Researcher: The target is inosine-5'-monophosphate dehydrogenase from Planctomycetia, possibly a single domain of it: MTHARLEFSIMSVDPSNSIENAATEELTAADVMTPLSRTCSPFSTVTEAVMIFKEEDSDVVPVVDTGKPLGVVIDRDVALAVADNPDLAQQPVTAIMSKDVPSVAADASLDTVVHTMTTANSRIALVIDASSNLVGIVTWTELAKRLPIDAVTAILDAGETAEVHES

The starting nanobody, numbered sequentially along its chain, is: QVQLQESGGGLVQAGGSLRLSCAASGSISSDDVMGWYRQAPGKQREFVAISNSDRINYAGSVKGRFTISRDNAKNTVYLQMNSLEPEDTAVYYCNVLSDGEEYWGQGTQVTVSA

The predicted pose of the binder on its target:
């Protein structure tokens, strides 16, 4: 009976059948992103960005021009900018936005998203469609909920915890 | 790729006027955001003015004294600076936001003497 070879192959010797890899590669940036909600334009004031933080209980707001992302306003950056900007509330968000945030395609695998965010040393990734229009945001917090604990541990151990401790 | 060249800086007495120009080479749309920032010695670069085809925004400290304008045929943005004060002394930088990219000029020095 050759049933043992088939059972053995299924149970123990199929190196390509990794449930973790298959699940990770099937999920995309679009599956884990926060879908696009409110954004700022280059002419939005810092006050407008802060109102979005408050009303949506968010810590990041994208800055978008003609559908394309230019950067993000991060609540911590606004708080720090107060020290040097007496006219902060009336300034455009482009004066304080972060431009170092990476982008990923909406159909990118989670492995690609993790690699992109890690390489850019960013806790945020912008999700864009095929026309480069912004469709959502991935945060590390939400991404980590969908990853196996071993993957999360490996990323934290790779040395990115130093920037977390500096905040 | 966009390259920017500022001109028009110099030394002027308080109350005087200068006009800065920034010529852009490369592919620039009339919808792209162009503007001016400045950096005084020992300070961070600060916002002065931005514009596109529809909108203009000014820093509060320059509103009413400075005017941004644009000649799309020449791919050039201007900053008319009137009623200059010593606090306006800085290196003035041209800035363009195009297709998700930011470009800076090399800067032009403006010095306002008391």
């Amino acid at each position: 009976m050759t049933h043992a070879r088939l059972e053995f192959s299924i149970m123990s010797v199929d190196p390509s059948n990794s449930i973790e890899n298959a699940a990770t590669e099937e999920l995309t940036a679009a599956d884990v992103m926060t879908p696009l909600s409110r954004t700022c334009s280059p002419f939005s004031t810092v006050t407008e960005a802060v109102m979005i933080f408050k009303e949506e209980d968010s810590d990041v707001v994208p800055v978008v021009d003609t559908g394309k992302p230019l950067g993000v306003v991060i609540d911590r950056d606004v708080a720090l900018a107060v020290a040097d900007n007496p006219d902060l509330a009336q300034q455009p968000v482009t004066a304080i936005m972060s431009k170092d945030v990476p982008s990923v395609a909406a159909d990118a695998s989670l492995d690609t998203v993790v690699h992109t965010m890690t390489t850019a040393n960013s806790r945020i990734a912008l999700v864009i469609d095929a026309s480069s229009n912004l469709v959502g945001i991935v945060t590390w917090t939400e991404l980590a909920k969908r990853l196996p604990i071993d993957a999360v541990t490996a990323i934290l151990d790779a040395g990115e915890t130093a920037e977390v401790h500096e905040s | 790729q966009v390259q920017l060249q500022e001109s028009g800086g110099g030394l002027v007495q308080a109350g005087g006027s200068l006009r800065l120009s920034c010529a852009a080479s490369g592919s620039i749309s009339s919808d792209d955001v162009m503007g001016w920032y400045r950096q005084a010695p020992g300070k961070q670069r600060e916002f002065v003015a931005i514009s596109n085809s529809d909108r203009i925004n000014y820093a509060g400290s320059v509103k009413g004294r400075f005017t941004i304008s644009r000649d799309n045929a020449k791919n050039t943005v201007y900053l008319q600076m009137n009623s200059l004060e010593p606090e306006d002394t800085a290196v003035y930088y041209c800035n363009v936001l195009s297709d998700g990219e930011e470009y800076w000029g090399q800067g032009t020095q403006v010095t306002v003497s008391a």

Modeller: None of these binders has been made or tested, and every structure and binding effect is a prediction.

Researcher: Say whether V33F with D99S raises predicted binding.

Modeller: It doesn't; it lowers it. The binder's V33, in CDR1, rests against the target's P42 and F43, while D99 in CDR3 only grazes the target's K68. The mutant has no reliable pose. Phenylalanine may be too bulky here, but either mutation could be responsible.

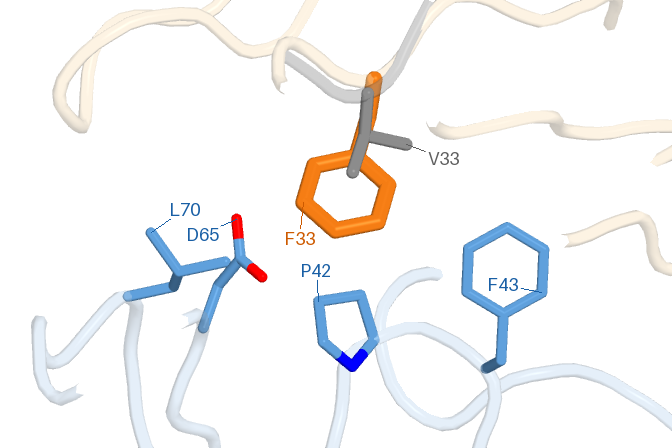
V33F beside target P42, F43, D65 and L70, with the old side chain gray, the new one orange and target residues blue. Throughout, dashed lines are the polar contacts of just the one model drawn; the discussion ignores those that don't recur across predictions.

Researcher: Is the binder with R55T predicted to be weaker or stronger?

Modeller: Weaker. R55 in CDR2 lies against the target's F43, and with threonine the binder finds no convincing placement. Arginine's long side chain can cover an aromatic ring, which threonine may be too short to do.

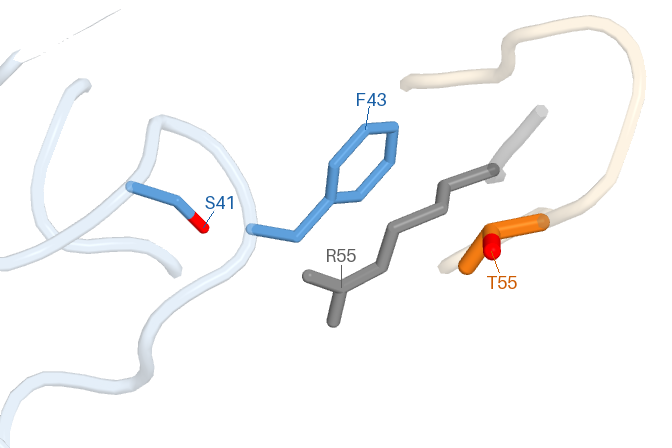
R55T with target S41 and F43.

Researcher: Is the R55I mutant a poorer binder than the parent sequence in the predictions?

Modeller: Yes, a poorer one, again without a dependable pose. Hydrophobicity alone does not seem to replace arginine against the target's F43. Both substitutes are shorter, branched and uncharged, so reach, shape or charge could matter.

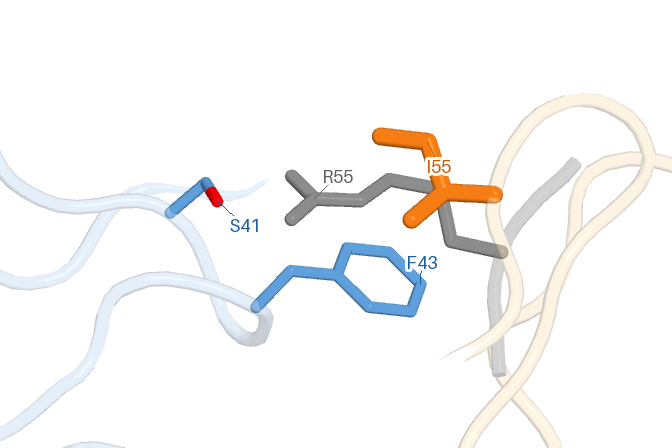
R55I with target S41 and F43.

Researcher: Do D31T and L97I together raise predicted binding?

Modeller: They do, by a large margin, and this becomes the parent sequence. Position 31 in CDR1 makes no lasting contact as either residue. In CDR3, L97 only brushes the target's L70 and T94, whereas I97 packs against its P42, D65 and L70. The binder's G100 also gains a backbone hydrogen bond to target D65. Isoleucine branches closer to the backbone and may seat the loop better, though no mutant separates its effect from that of D31T.

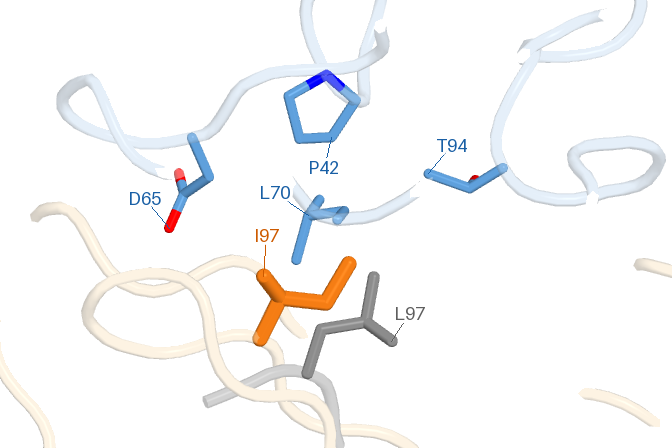
L97I among target P42, D65, L70 and T94.

Researcher: With G100Y, is predicted binding weaker or stronger?

Modeller: Much weaker. G100 in CDR3 supplies that backbone hydrogen bond to the target's D65, and with tyrosine no trustworthy pose emerges. Glycine takes little room and permits unusual backbone angles, either of which this loop may need.

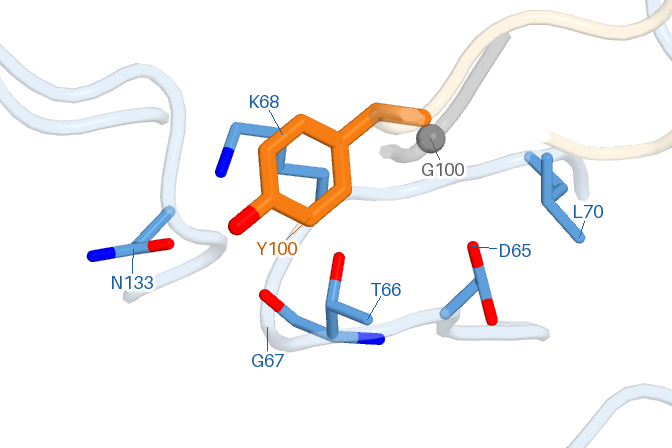
G100Y laid onto the earlier design's pose, near target D65, T66, K68 and L70.

Researcher: Is the N57M mutant expected to bind more poorly than the parent sequence?

Modeller: No, it is predicted to bind better, and it becomes the new parent sequence. N57 in CDR2 just skims the target's Q90 and P92, while methionine packs against its F43 and P92. A flexible, nonpolar side chain plausibly suits those two rings better than a short amide does.

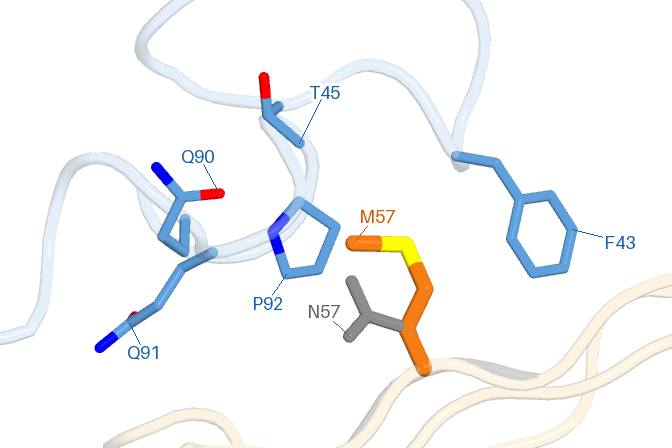
N57M with target F43, Q90 and P92.

Researcher: Say whether S51D improves modelled binding.

Modeller: It doesn't; binding falls. Serine and aspartate at this CDR2 position both make only glancing contact with the target's F43. Further away, the binder's D99 stops packing against target K68. The local contacts don't explain the decline.

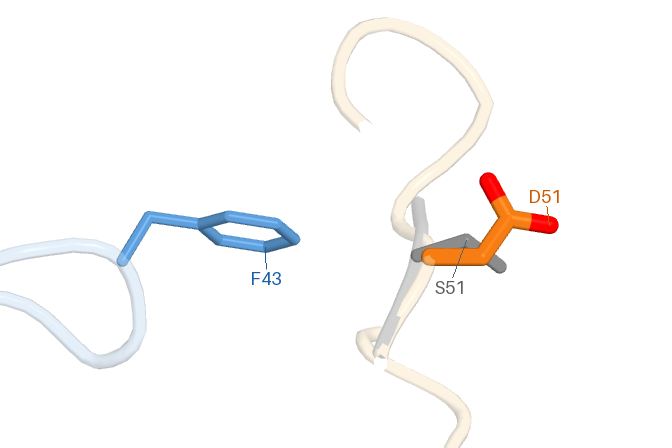
S51D near target F43.

Researcher: Weaker or stronger in the predictions: the binder with G100S and E101F?

Modeller: Weaker. S100 leans on the target's K68 in place of glycine's hydrogen bond to D65. E101, also in CDR3, grazes target L70, but phenylalanine finds no stable partner. The binder's I97 loses target P42 and D65, and its D99 loses a backbone hydrogen bond to D65. The loop appears to loosen, though I can't assign that to one mutation.

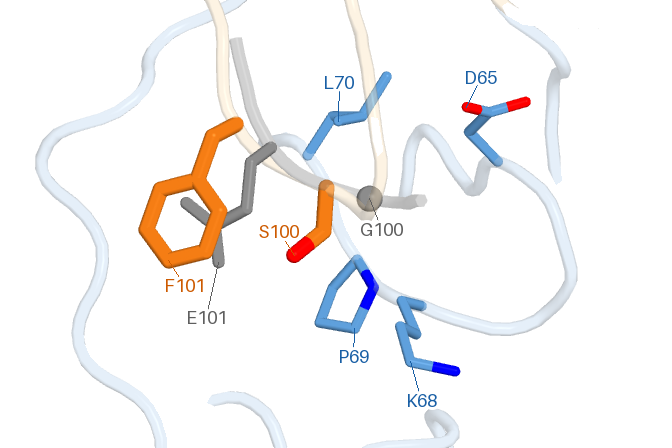
G100S and E101F with target D65, K68, P69 and L70.

Researcher: Does D99T give a poorer predicted binder than the parent sequence?

Modeller: Yes, a poorer binder. In the parent sequence, D99 makes a backbone hydrogen bond to the target's D65, a hydrogen bond to T66, and packing and a salt bridge with K68. Threonine merely brushes target K68, P69 and L70, and the pose shifts. Binder Q44 picks up target D84, and I97 picks up M97 and K99. However, binder V33, Y37 and I97 lose target F43, T94 and P42 respectively, so the new contacts seem a poor exchange.

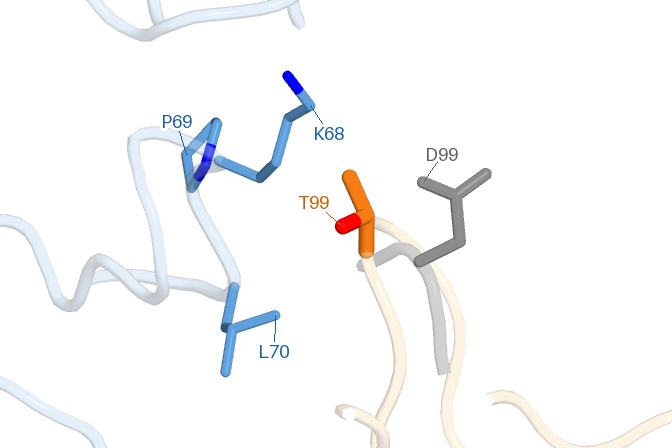
D99T with target K68, P69 and L70, the old binder laid onto the new pose.

Researcher: Does N52L raise predicted binding?

Modeller: It doesn't; it lowers it. Asparagine and leucine at this CDR2 position both sit against the target's F43, so the contacts offer no explanation. Being beside an aromatic ring does not guarantee that a greasier residue helps.

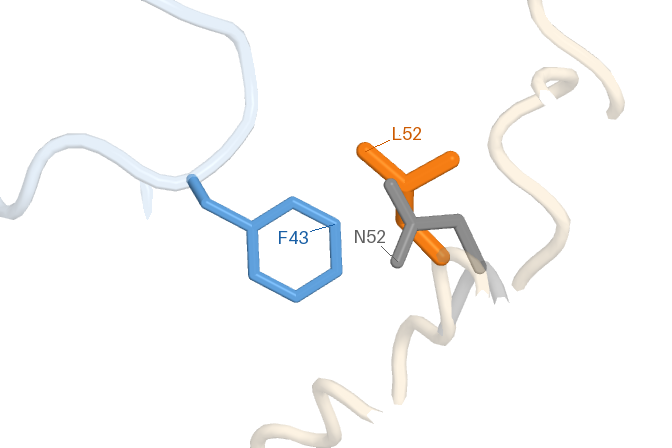
N52L against target F43.

Researcher: Is the I56Q mutant modelled as weaker or stronger?

Modeller: Neither, so the parent sequence stays. Both side chains at this CDR2 position hardly reach the target's F43, which may be why a polar replacement makes so little difference.

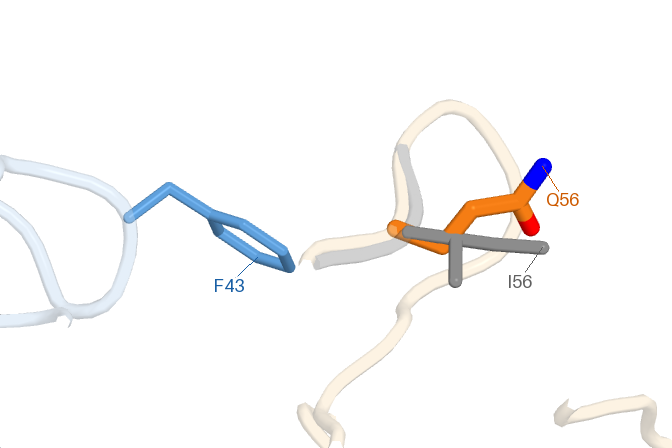
I56Q near target F43.

Researcher: Is the I97F mutant predicted to bind less well than the parent sequence?

Modeller: Yes, less well. Phenylalanine keeps the target's L70 but trades P42 and D65 for T94 and M97. Although binder E102 gains packing on target K99, binder F47 loses target Q91, and D99 loses its hydrogen bonds to target D65 and T66. The larger ring probably displaces CDR3 from where isoleucine holds it.

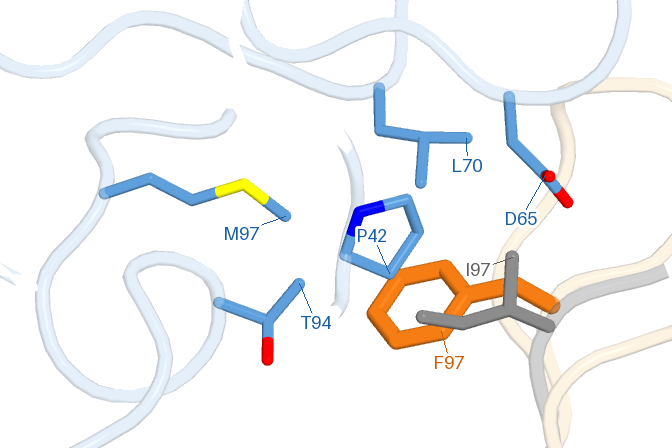
I97F among target P42, D65, L70, T94 and M97.

Researcher: Say whether G100Y raises predicted binding now that the parent sequence carries N57M.

Modeller: It doesn't; it lowers it. This time there is a pose, with tyrosine against the target's K68 and S132 and hydrogen bonded to S132. But glycine's bond to target D65 is gone, binder I97 loses target P42 and D65, and binder Y37 loses its hydrogen bond to target T94. Tyrosine's own contacts apparently cannot repay that disruption.

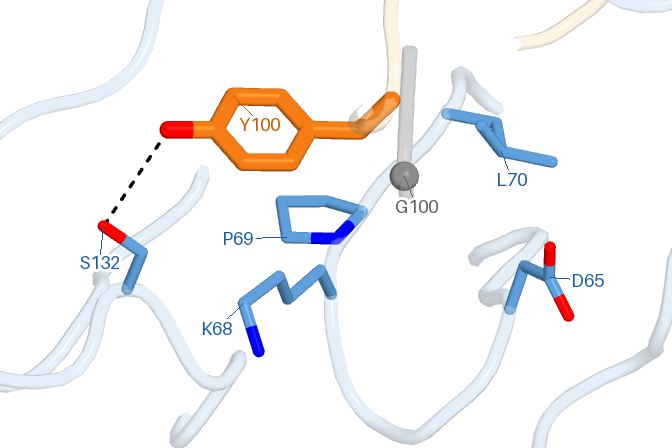
G100Y with target D65, K68, L70 and S132.

Researcher: Weaker or stronger, as computed: the binder with D99M?

Modeller: Neither, and the parent sequence is kept. Methionine gives up aspartate's contacts with the target's T66 and K68, including the salt bridge, yet retains the backbone hydrogen bond to D65. Threonine loses that bond and fares worse, which suggests that backbone placement matters more here than charge.

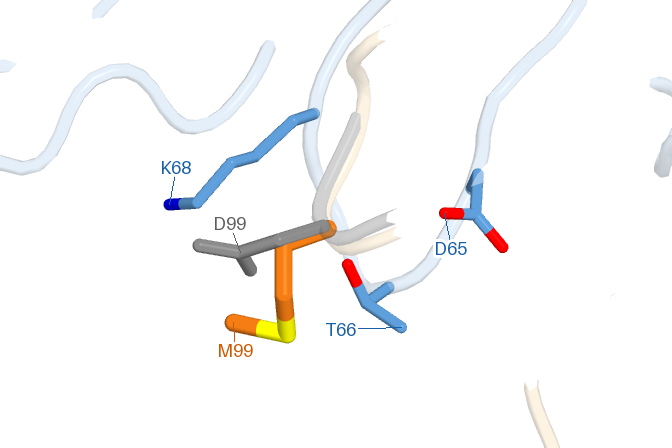
D99M with target D65, T66 and K68.

Researcher: Is N52D expected to give a poorer binder than the parent sequence?

Modeller: No, an equivalent one, which is not carried forward. Aspartate lies against the target's F43 as asparagine does, though binder Y37 slips off target A95. Given the result with leucine, position 52 may prefer a small polar side chain, charged or not.

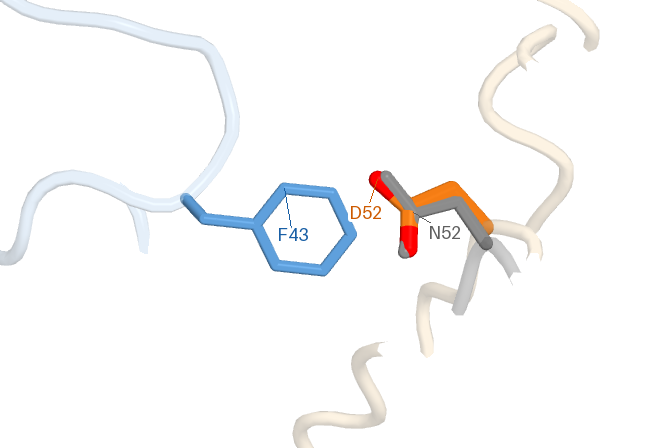
N52D against target F43.

Researcher: Does G100L strengthen predicted binding?

Modeller: It doesn't; it weakens it. Leucine meets the target's P69, L70 and L126 in place of glycine's bond to D65, and the binder moves. Binder Q44, I97 and E102 gain packing on target D84, M97 and K99 respectively, while V33, Y37 and I97 lose target F43, T94 and P42. As with D99T, the shifted pose seems to cost more than it offers.

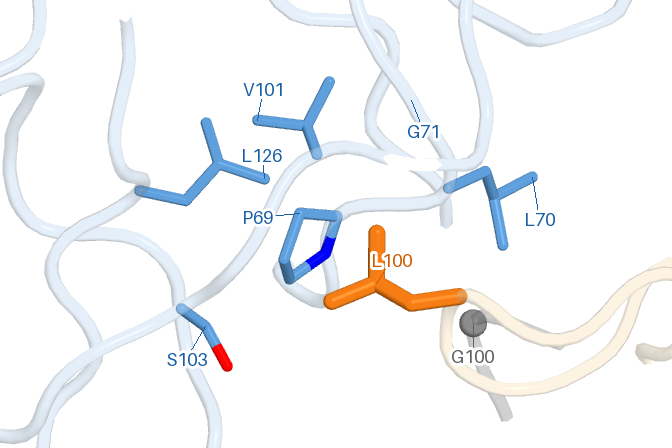
G100L with target P69, L70 and L126, the old binder laid onto the new pose.

Researcher: Is the binder with I50K predicted to be weaker or stronger?

Modeller: Stronger, and it becomes the parent sequence. I50 in CDR2 packs against the target's F43 and P92. Lysine keeps both contacts and adds hydrogen bonds to the target's T94 and the backbone of its P42. Its hydrocarbon stem can stand in for isoleucine while its amino group reaches polar partners. That appears to outweigh losing binder F47's contact with target Q91 and binder D99's hydrogen bond to target T66.

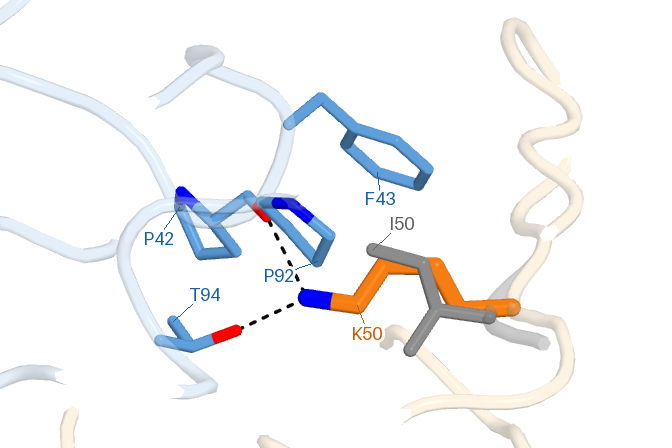
I50K among target P42, F43, P92 and T94.

Researcher: Is the G100I mutant a poorer predicted binder than this parent sequence?

Modeller: Yes, a poorer one. Isoleucine rests on the target's K68 and lacks glycine's hydrogen bond to D65. Binder I97 again loses target P42 and D65, and binder Y37 loses target A95. Every replacement tried at position 100 fares worse, which points to a need for glycine's small size or flexibility.

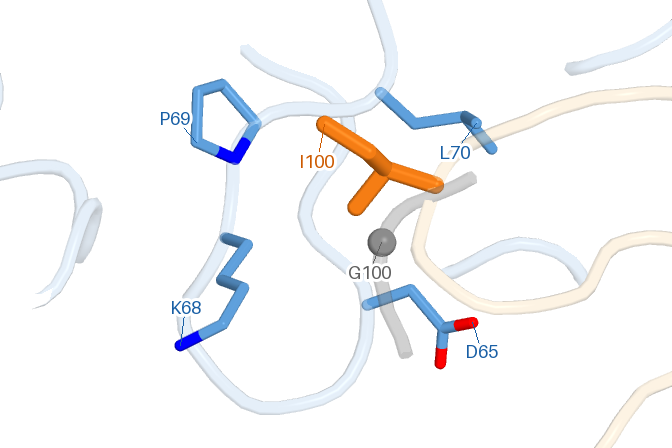
G100I with target D65, K68, P69 and L70.

Researcher: Which design is best overall?

Modeller: The one carrying D31T, I50K, N57M and L97I, which has a confidently modelled interface and is predicted to bind far better than the starting nanobody: QVQLQESGGGLVQAGGSLRLSCAASGSISSTDVMGWYRQAPGKQREFVAKSNSDRIMYAGSVKGRFTISRDNAKNTVYLQMNSLEPEDTAVYYCNVISDGEEYWGQGTQVTVSA

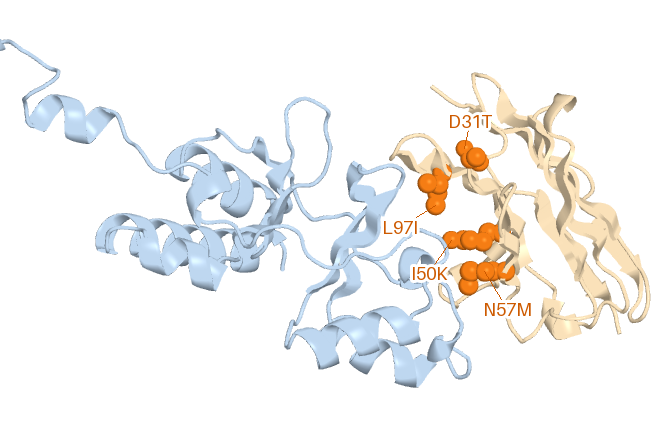
The final complex, with the target pale blue, the binder pale orange and side chains that differ from the start as orange spheres.

Researcher: What does this target want from a binder?

Modeller: The predictions favor covering the target's F43 loop and nearby P92. Binder V33, K50, N52, R55 and M57 surround F43, while K50, M57 and the framework's F47 meet P92. They favor long side chains here: lysine at 50 for packing and hydrogen bonding together, arginine at 55, and nonpolar methionine at 57. Position 52 does best small and polar. Framework Y37 adds a hydrogen bond to the target's helical T94 and packs against A95.

In CDR3, they favor isoleucine at 97 against target P42, D65 and L70, backbone hydrogen bonds from positions 99 and 100 to target D65, and glycine at 100. Binder D99 and E102 form salt bridges with target K68 and K99 respectively, though the first appears dispensable.

They disfavor an aromatic ring at 97, shorter branched residues at 55, aspartate at 51, leucine at 52, threonine at 99 and added bulk at 100. In these models, new contacts generally fail to pay when they pull CDR3 away from the target's P42 and D65.